# Side-chain edits in a minibinder for a transglycosylase SLT domain-containing protein

The target was a transglycosylase SLT domain-containing protein from Hyphomicrobiales.

Target sequence: MFKRTLLSLSMAAVILFAAQHEADAGKNIIIKQKVIEVERIIFDTAIRYGIDPKAFHRMAWIESRLNPNAFHPKSKACGLFQFIPSTARHYGLVDCFDPRLNAEAAAQLWLDNVKGLTRRLGRAPSAGELYLAHQQGIGGAAALLANPNKQAISILGRKPVVMNGGLRDMTAAQFADLWISKFKDL

Starting binder sequence: MKILTEREAVEKVLKKIGVKDPSKLSNKELKDLVFKLYDKIAASDDINENRGYAFFVREAVSILRERAK

Structure prediction before any mutation:
């Protein structure tokens, strides 16, 4: 009698475990499907705009870990490429949580940075240098790249350097490399 | 410093938005509301207000998305 009762309770535990495992597997499949769709959007957008798909994907990964629903209340950044309100307005990005619209706006921003930084440098910028311009603005990126041995704080001021993870004694090259290095293997 | 629930964050900003039911707005009015909410987010250093404003951005754009189908 006790053996059958214990086996019955053991069977119930196995059934509950199997049901939970199937529910967890279903969530994993849905998460994978959503990630695949976001990666397809990034790739297709990059191709349509003539942007290196690996670099564009890398930026989305760095910005939001490919999460189109990301919102950071303190930084105020929104969506797949983490647009702040002023930038979203500038590019007419109404639905910052739509990965297609966000990626389209990000591609336009990328190409504006290519144009602006190319003009300042007199050469084609690398993907890492374009990310530097994305973070520091075209003018800030150009100034850092033109003055690699100067202190970054003498170029940008102390606050922009320190608040963005820089040290007071960093050279412009060292500070710029905080962003450029994220694209080193491309 | 107190992190509110989503419901509490929404209630915190309800009066500031001036719209009770976004589903009654036209597509143009919804787009205008979204950019108004972006302006409010840009102007606020209160993380709970910004969570509340973001909720209404999501509601407004969800309606736009459904109408576009």
């Amino acid at each position: 009698m006790f053996k059958r009762t214990l086996l019955s309770l053991s069977m119930a535990a196995v059934i509950l475990f199997a049901a939970q495992h199937e529910a967890d597997a279903g969530k994993n499949i849905i998460i994978k499907q959503k990630v695949i769709e976001v990666e397809r959007i990034i790739f297709d957008t990059a191709i349509r705009y003539g942007i290196d798909p690996k670099a564009f994907h890398r930026m989305a990964w760095i910005e939001s870990r490919l999460n189109p629903n990301a919102f950071h209340p303190k930084s105020k950044a929104c969506g797949l490429f983490q647009f702040i309100p002023s930038t979203a307005r500038h590019y007419g990005l109404v639905d910052c949580f739509d990965p297609r619209l966000n990626a389209e706006a990000a591609a336009q921003l990328w190409l504006d940075n290519v144009k602006g930084l190319t003009r300042r440098l007199g050469r084609a910028p690398s993907a890492g240098e374009l990310y530097l311009a994305h973070q520091q603005g075209i003018g800030g990126a150009a100034a850092l790249l033109a003055n690699p041995n100067k202190q970054a704080i003498s170029i940008l001021g102390r606050k922009p350097v320190v608040m963005n993870g820089g040290l007071r004694d960093m050279t412009a090259a060292q500070f710029a490399d905080l962003w450029i290095s994220k694209f080193k293997d491309l | 410093m107190k992190i509110l629930t989503e419901r509490e964050a929404v209630e915190k900003v309800l009066k500031k938005i001036g719209v009770k039911d976004p589903s009654k707005l036209s597509n143009k009015e919804l787009k205008d509301l979204v950019f108004k909410l972006y302006d409010k987010i840009a102007a606020s250093d209160d993380i709970n207000e910004n969570r509340g404003y973001a909720f209404f951005v999501r509601e407004a754009v969800s309606i736009l998305r459904e109408r576009a189908k």

All structures and binding effects here were computed, and would need experiments to confirm them.

## Binder helix 3 and the target's aromatic residues

The first mutant changed A to H at position 54 of the binder, which in the predictions appeared to compromise binding severely. A54 had rested against target F71. The mutant could not be placed reliably on the target, so the cause was unclear, and the starting sequence remained the working design.

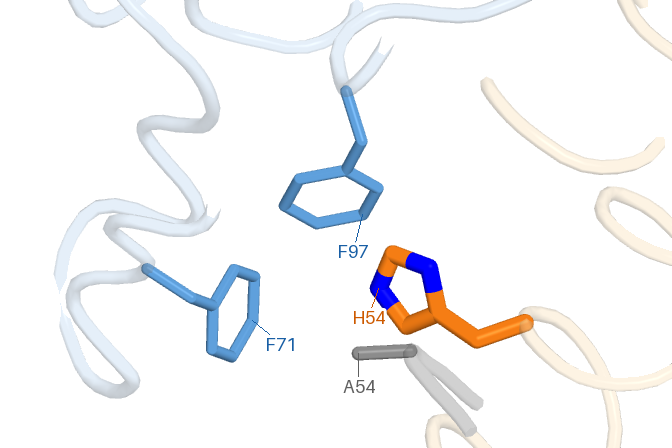
A to H at position 54 near target F71 and F97, with the old side chain gray, the new one orange and target residues blue. The close-ups each come from a single predicted structure, whose polar contacts are dashed; a bond that most other predictions lack is treated as absent in the text.

In terms of predicted binding, R to L at position 58 was a large step backward. R58 had hydrogen-bonded to the backbone of target N69 while lying against target F97. No dependable complex emerged, perhaps because leucine's side chain cannot donate that bond.

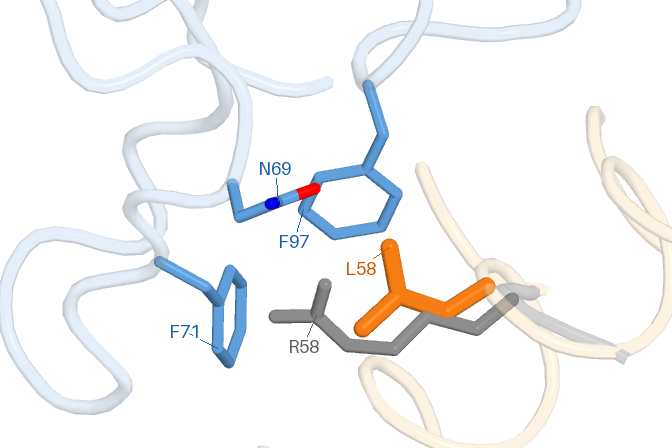
R to L at position 58, overlaid on the earlier pose, with target N69, F71 and F97.

## Binder helix 2 and its neighbors on helix 3

Compared with the working design, the binder carrying F to T at position 35 showed a large loss of predicted affinity. The ring had touched target R89, L93 and V94 from helix 2. Small, polar threonine probably could not cover that patch, and the mutant's placement was uncertain.

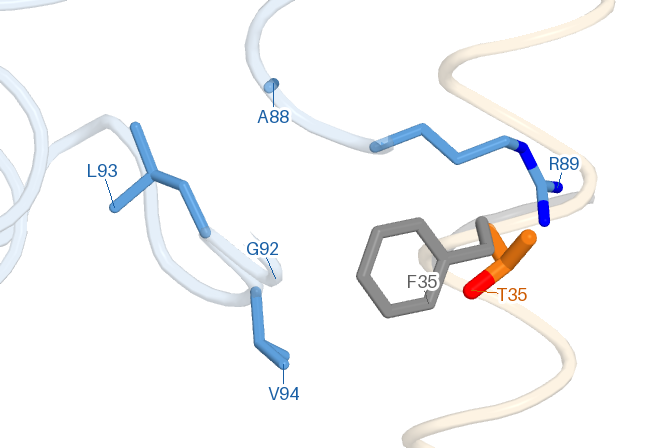
F to T at position 35, overlaid on the earlier pose, with target R89, L93 and V94.

The mutant with I to M at position 41, set against the working design, was a stronger predicted binder. I41 had contacted target F71, K76 and P85. Methionine kept the F71 contact and the hydrogen bond from its own backbone to K76. Nearby, binder Y38 reached target A88, binder N50 traded target F71 for K76, and binder A42 lost its hold on target K76 and P85. The flexible, unbranched side chain may have let its neighbors settle better. M41 was carried forward.

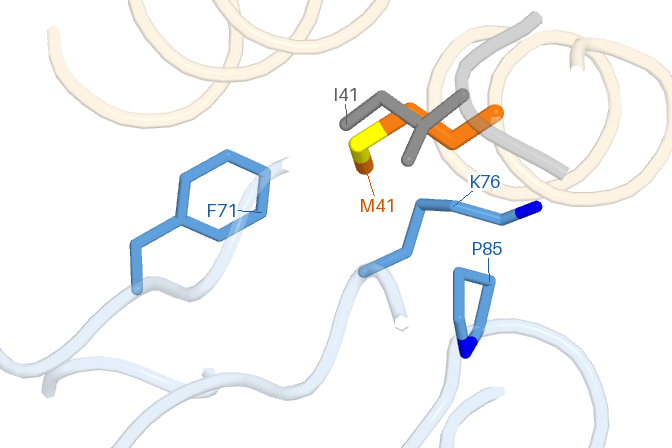
I to M at position 41, with target F71, K76 and P85.

Modelled on this new background, A to H at position 54 appeared to compromise binding. Histidine added target F97 to alanine's F71 contact, and binder R58 gained a hydrogen bond to target N69. However, binder Y38 lost its packing against target V94 and C96, as did binder I47 against target P73. Accommodating histidine seemed to cost contacts elsewhere.

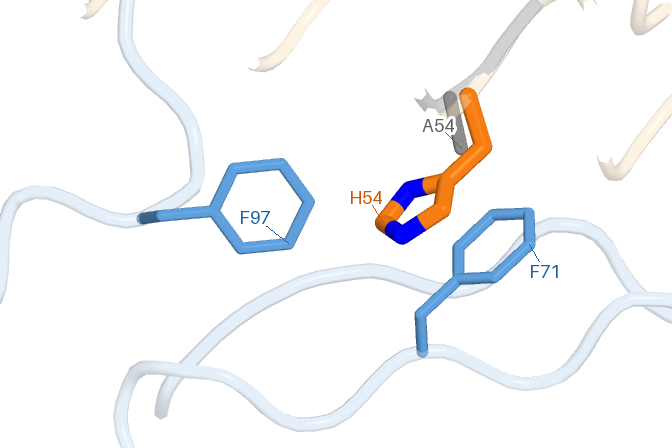
A to H at position 54, with target F71 and F97.

For predicted binding, V to L at position 61 was a major setback. V61 had sat against target D95, and the mutant found no reliable binding position. Both residues are hydrophobic, which suggested that leucine's extra length or different branching fitted poorly.

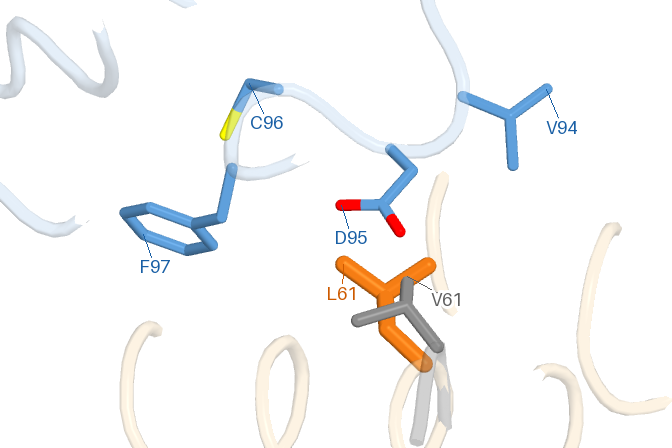
V to L at position 61, with target V94, D95, C96 and F97.

Relative to the working design, the binder carrying D to E at position 39 showed a steep fall in computed affinity. D39 had formed a salt bridge with target R89, whereas the mutant gave no trustworthy complex. Glutamate keeps the charge but adds a carbon, so the placement of that charge probably mattered.

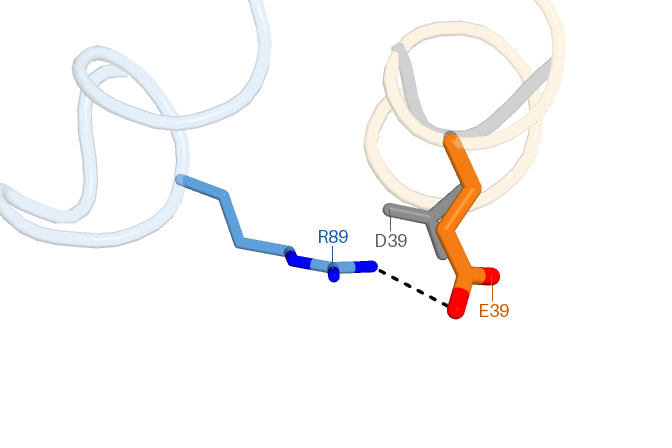
D to E at position 39, with target R89.

The mutant with R to S at position 58 was predicted to be a far weaker binder, with no well-defined bound arrangement. Serine was presumably too short to replace arginine at target N69 and F97. Together with leucine, it suggested a need for both reach and hydrogen bonding.

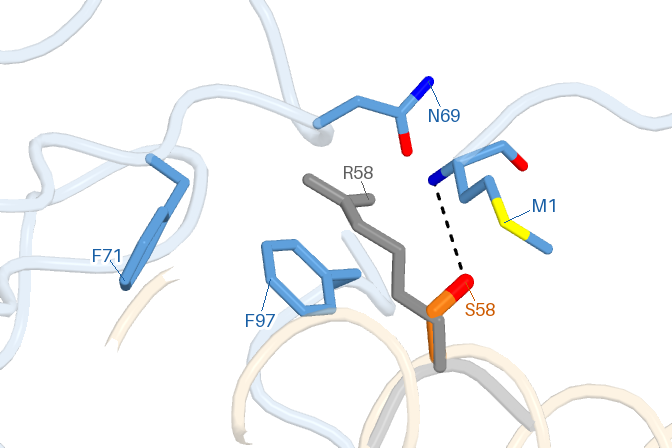
R to S at position 58, with target N69, F71 and F97.

## Charged and flexible side chains in and around the interface

In the calculations, E to K at position 6 appeared to boost binding. Neither residue made a lasting contact with the target from this site on helix 1, so contacts did not explain the gain. Reversing the charge might have affected the binder's fold or its long-range electrostatics. K6 joined M41 in the working design.

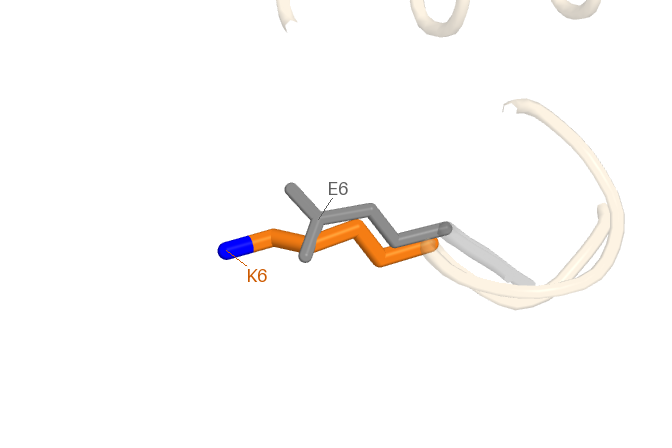
E to K at position 6, with no target residue near enough to be drawn.

In terms of expected binding, D to Q at position 39 was a long step backward. The salt bridge to target R89 dwindled to a glancing contact. Binder M41 also lost packing against target K76, although binder Y38 gained a hydrogen bond to the backbone of target L93. With glutamate also disfavored, the site seemed to suit a side chain both short and acidic.

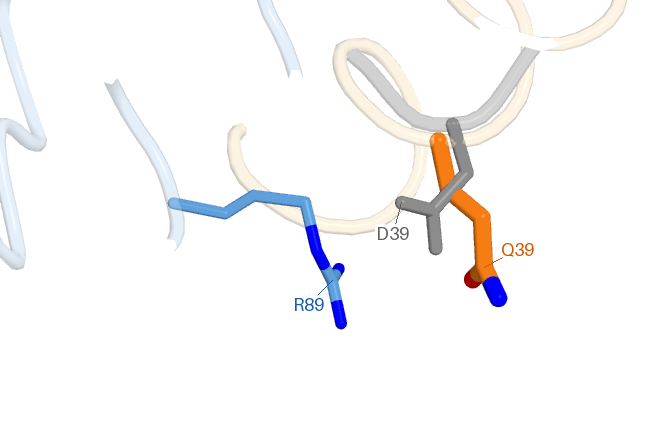
D to Q at position 39, with target R89.

Compared with the working design, the binder carrying M to A at position 41 showed much lower predicted affinity. In the current model, M41 had lain against target F71, K76 and P85. Alanine retained only the backbone hydrogen bond to K76, and a new bond from binder Y38 to the backbone of target L93 apparently could not offset the lost nonpolar surface.

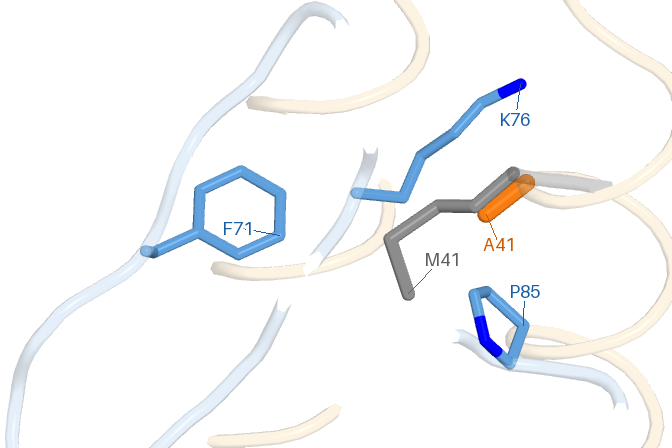
M to A at position 41, with target F71, K76 and P85.

The mutant with R to Q at position 51, set against the working design, was a roughly equivalent predicted binder. Arginine had leaned on target P73, while glutamine only grazed target F71. That proline contact therefore seemed dispensable, but without a gain R51 stayed.

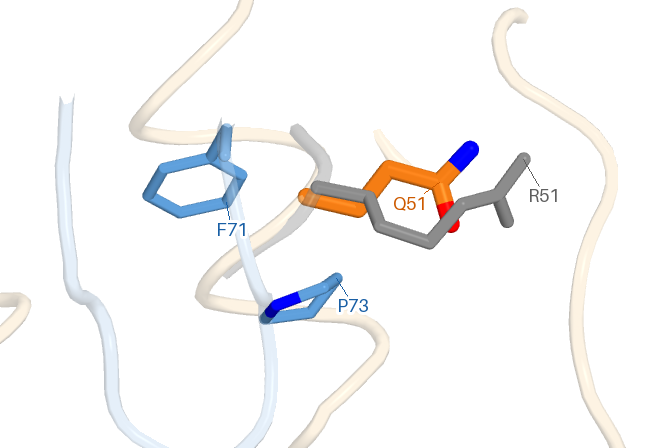
R to Q at position 51, with target F71 and P73.

## Packing around target V94, F71 and P73

As modelled, V to W at position 34 appeared to compromise binding badly. V34 had nestled against target V94, and the mutant could not be positioned with confidence. Tryptophan was plausibly too bulky for this meeting of two small hydrophobic residues.

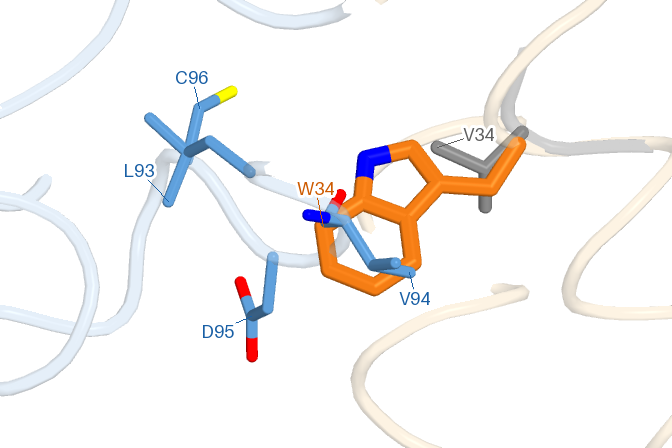
V to W at position 34, overlaid on the earlier pose, with target L93, V94, D95 and C96.

For computed binding, V to K at position 34 was a large step down, again without a reliable complex. Lysine put a long, charged side chain where valine had met target V94. Both replacements pointed to a preference for something compact and nonpolar.

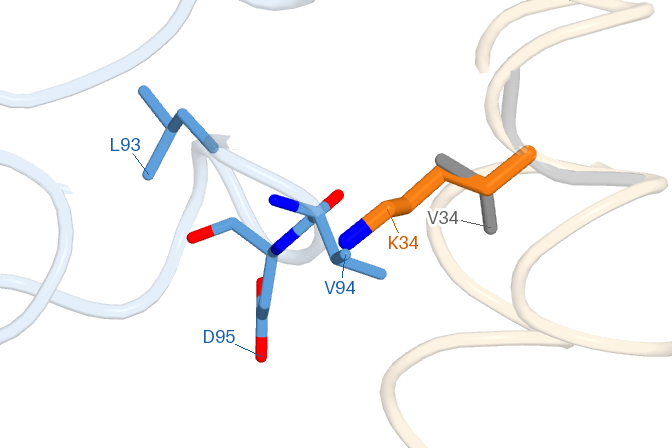
V to K at position 34, overlaid on the earlier pose, with target L93, V94 and D95.

Beside the working design, the binder carrying A to I at position 54 showed essentially no change in predicted affinity. Isoleucine touched target F97 as well as F71, but packing was lost between binder N50 and target P73, and between binder V57 and target F97. These changes may have cancelled out, and A54 was kept. Size alone thus seemed insufficient to explain the histidine results.

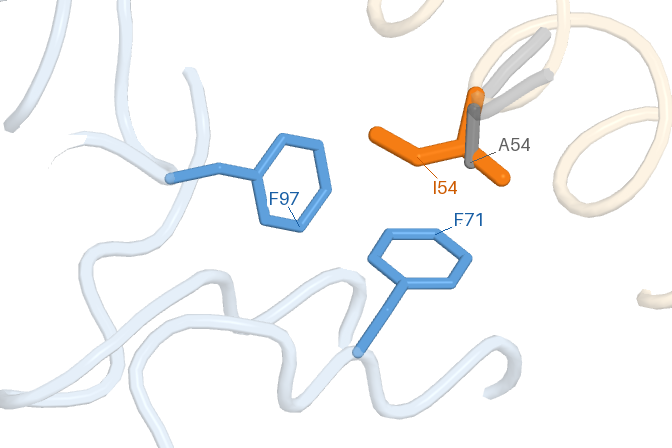
A to I at position 54, with target F71 and F97.

The mutant with N to F at position 50 was a much weaker predicted binder than the working design. N50 had hydrogen-bonded to the backbone of target P73 and fitted against P73 and K76. Phenylalanine cannot make that bond and may have crowded this target loop, though the mutant's placement was too uncertain to tell.

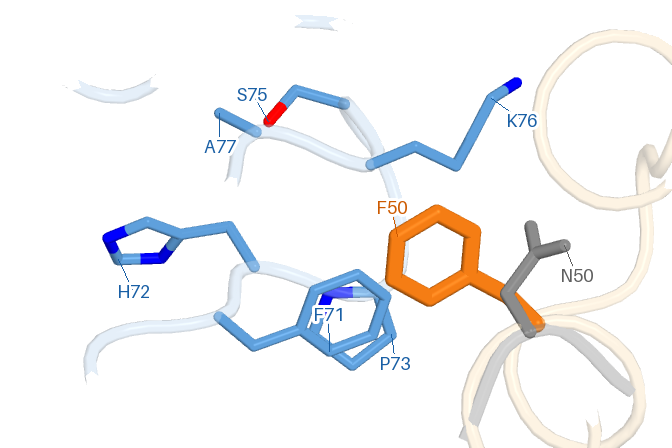
N to F at position 50, overlaid on the earlier pose, with target F71, P73 and K76.

## The surfaces near target P85 and F97

According to the predictions, A to D at position 42 appeared to boost binding. Alanine had only brushed target K76 and P85, and aspartate touched these and S86 just as lightly. Attraction to the positive K76 was possible, but no salt bridge was seen, and the contacts left the gain unexplained. D42 entered the working design.

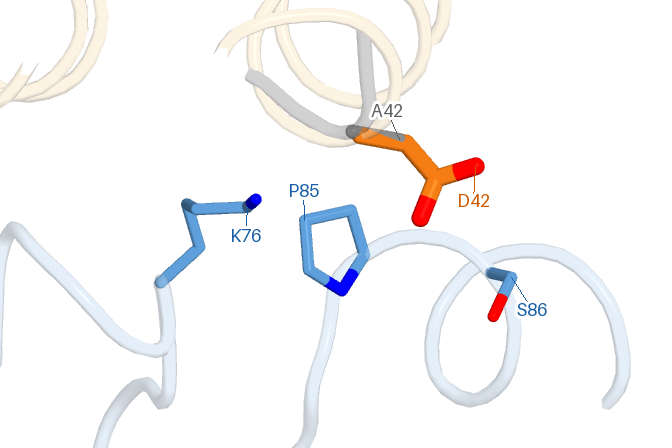
A to D at position 42, with target K76, P85 and S86.

In terms of predicted binding, A to H at position 54 was a step backward from this updated design. Histidine again reached target F97 alongside F71, and new hydrogen bonds linked binder R58 to target N69 and binder R65 to the backbone of target F97. Yet binder Y38 and I47 lost packing against target C96 and K74, respectively, and binder N50 lost its bond to the backbone of target P73. The added contacts apparently mattered less than those they displaced, and A54 stayed.

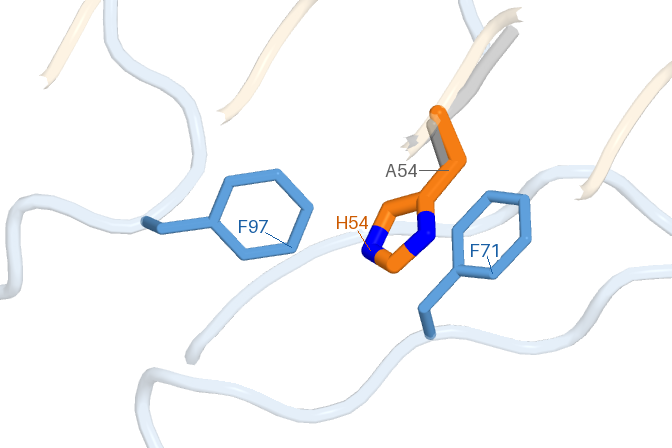
A to H at position 54, with target F71 and F97.

## The whole interface

The best design combined E to K at position 6, I to M at position 41 and A to D at position 42. It was predicted to bind far better than the starting binder, with a confidently modelled interface.

Final binder sequence: MKILTKREAVEKVLKKIGVKDPSKLSNKELKDLVFKLYDKMDASDDINENRGYAFFVREAVSILRERAK

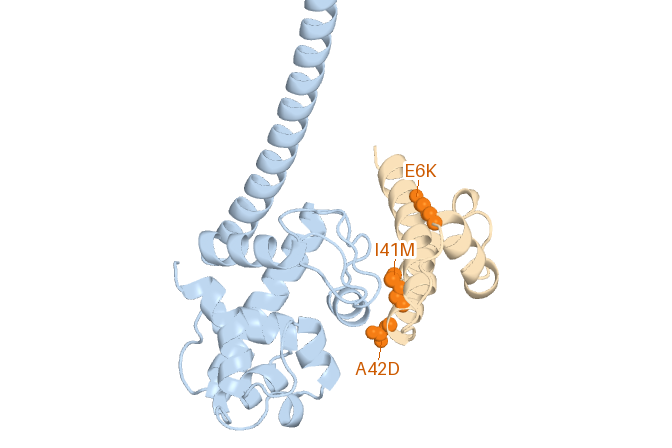
The final complex, with the target pale blue, the binder pale orange and the side chains that differ from the start as orange spheres.

Against this target, the predictions favored closely matched nonpolar side chains on binder helix 2: compact V34 against target V94, aromatic F35 across target R89, L93 and V94, and flexible M41 against target F71 and K76. Binder position 54 accepted alanine or isoleucine beside target F71.

The favored polar contacts came from short, acidic D39 paired with target R89, and from the hydrogen-bond donors N50 and R58 facing the target backbone at P73 and N69. Binder Y38, bonded to the backbone of target V94 and C96, and the salt-bridging binder residues D45 and R65 were never edited, so their importance remained untested. Binder K6 and D42 were favored for less clear reasons, and position 51 tolerated glutamine.

The predictions argued against shrinking binder F35 or M41, enlarging V34 or V61, lengthening or neutralizing D39, giving up the hydrogen bonds of N50 or R58, and placing histidine at position 54.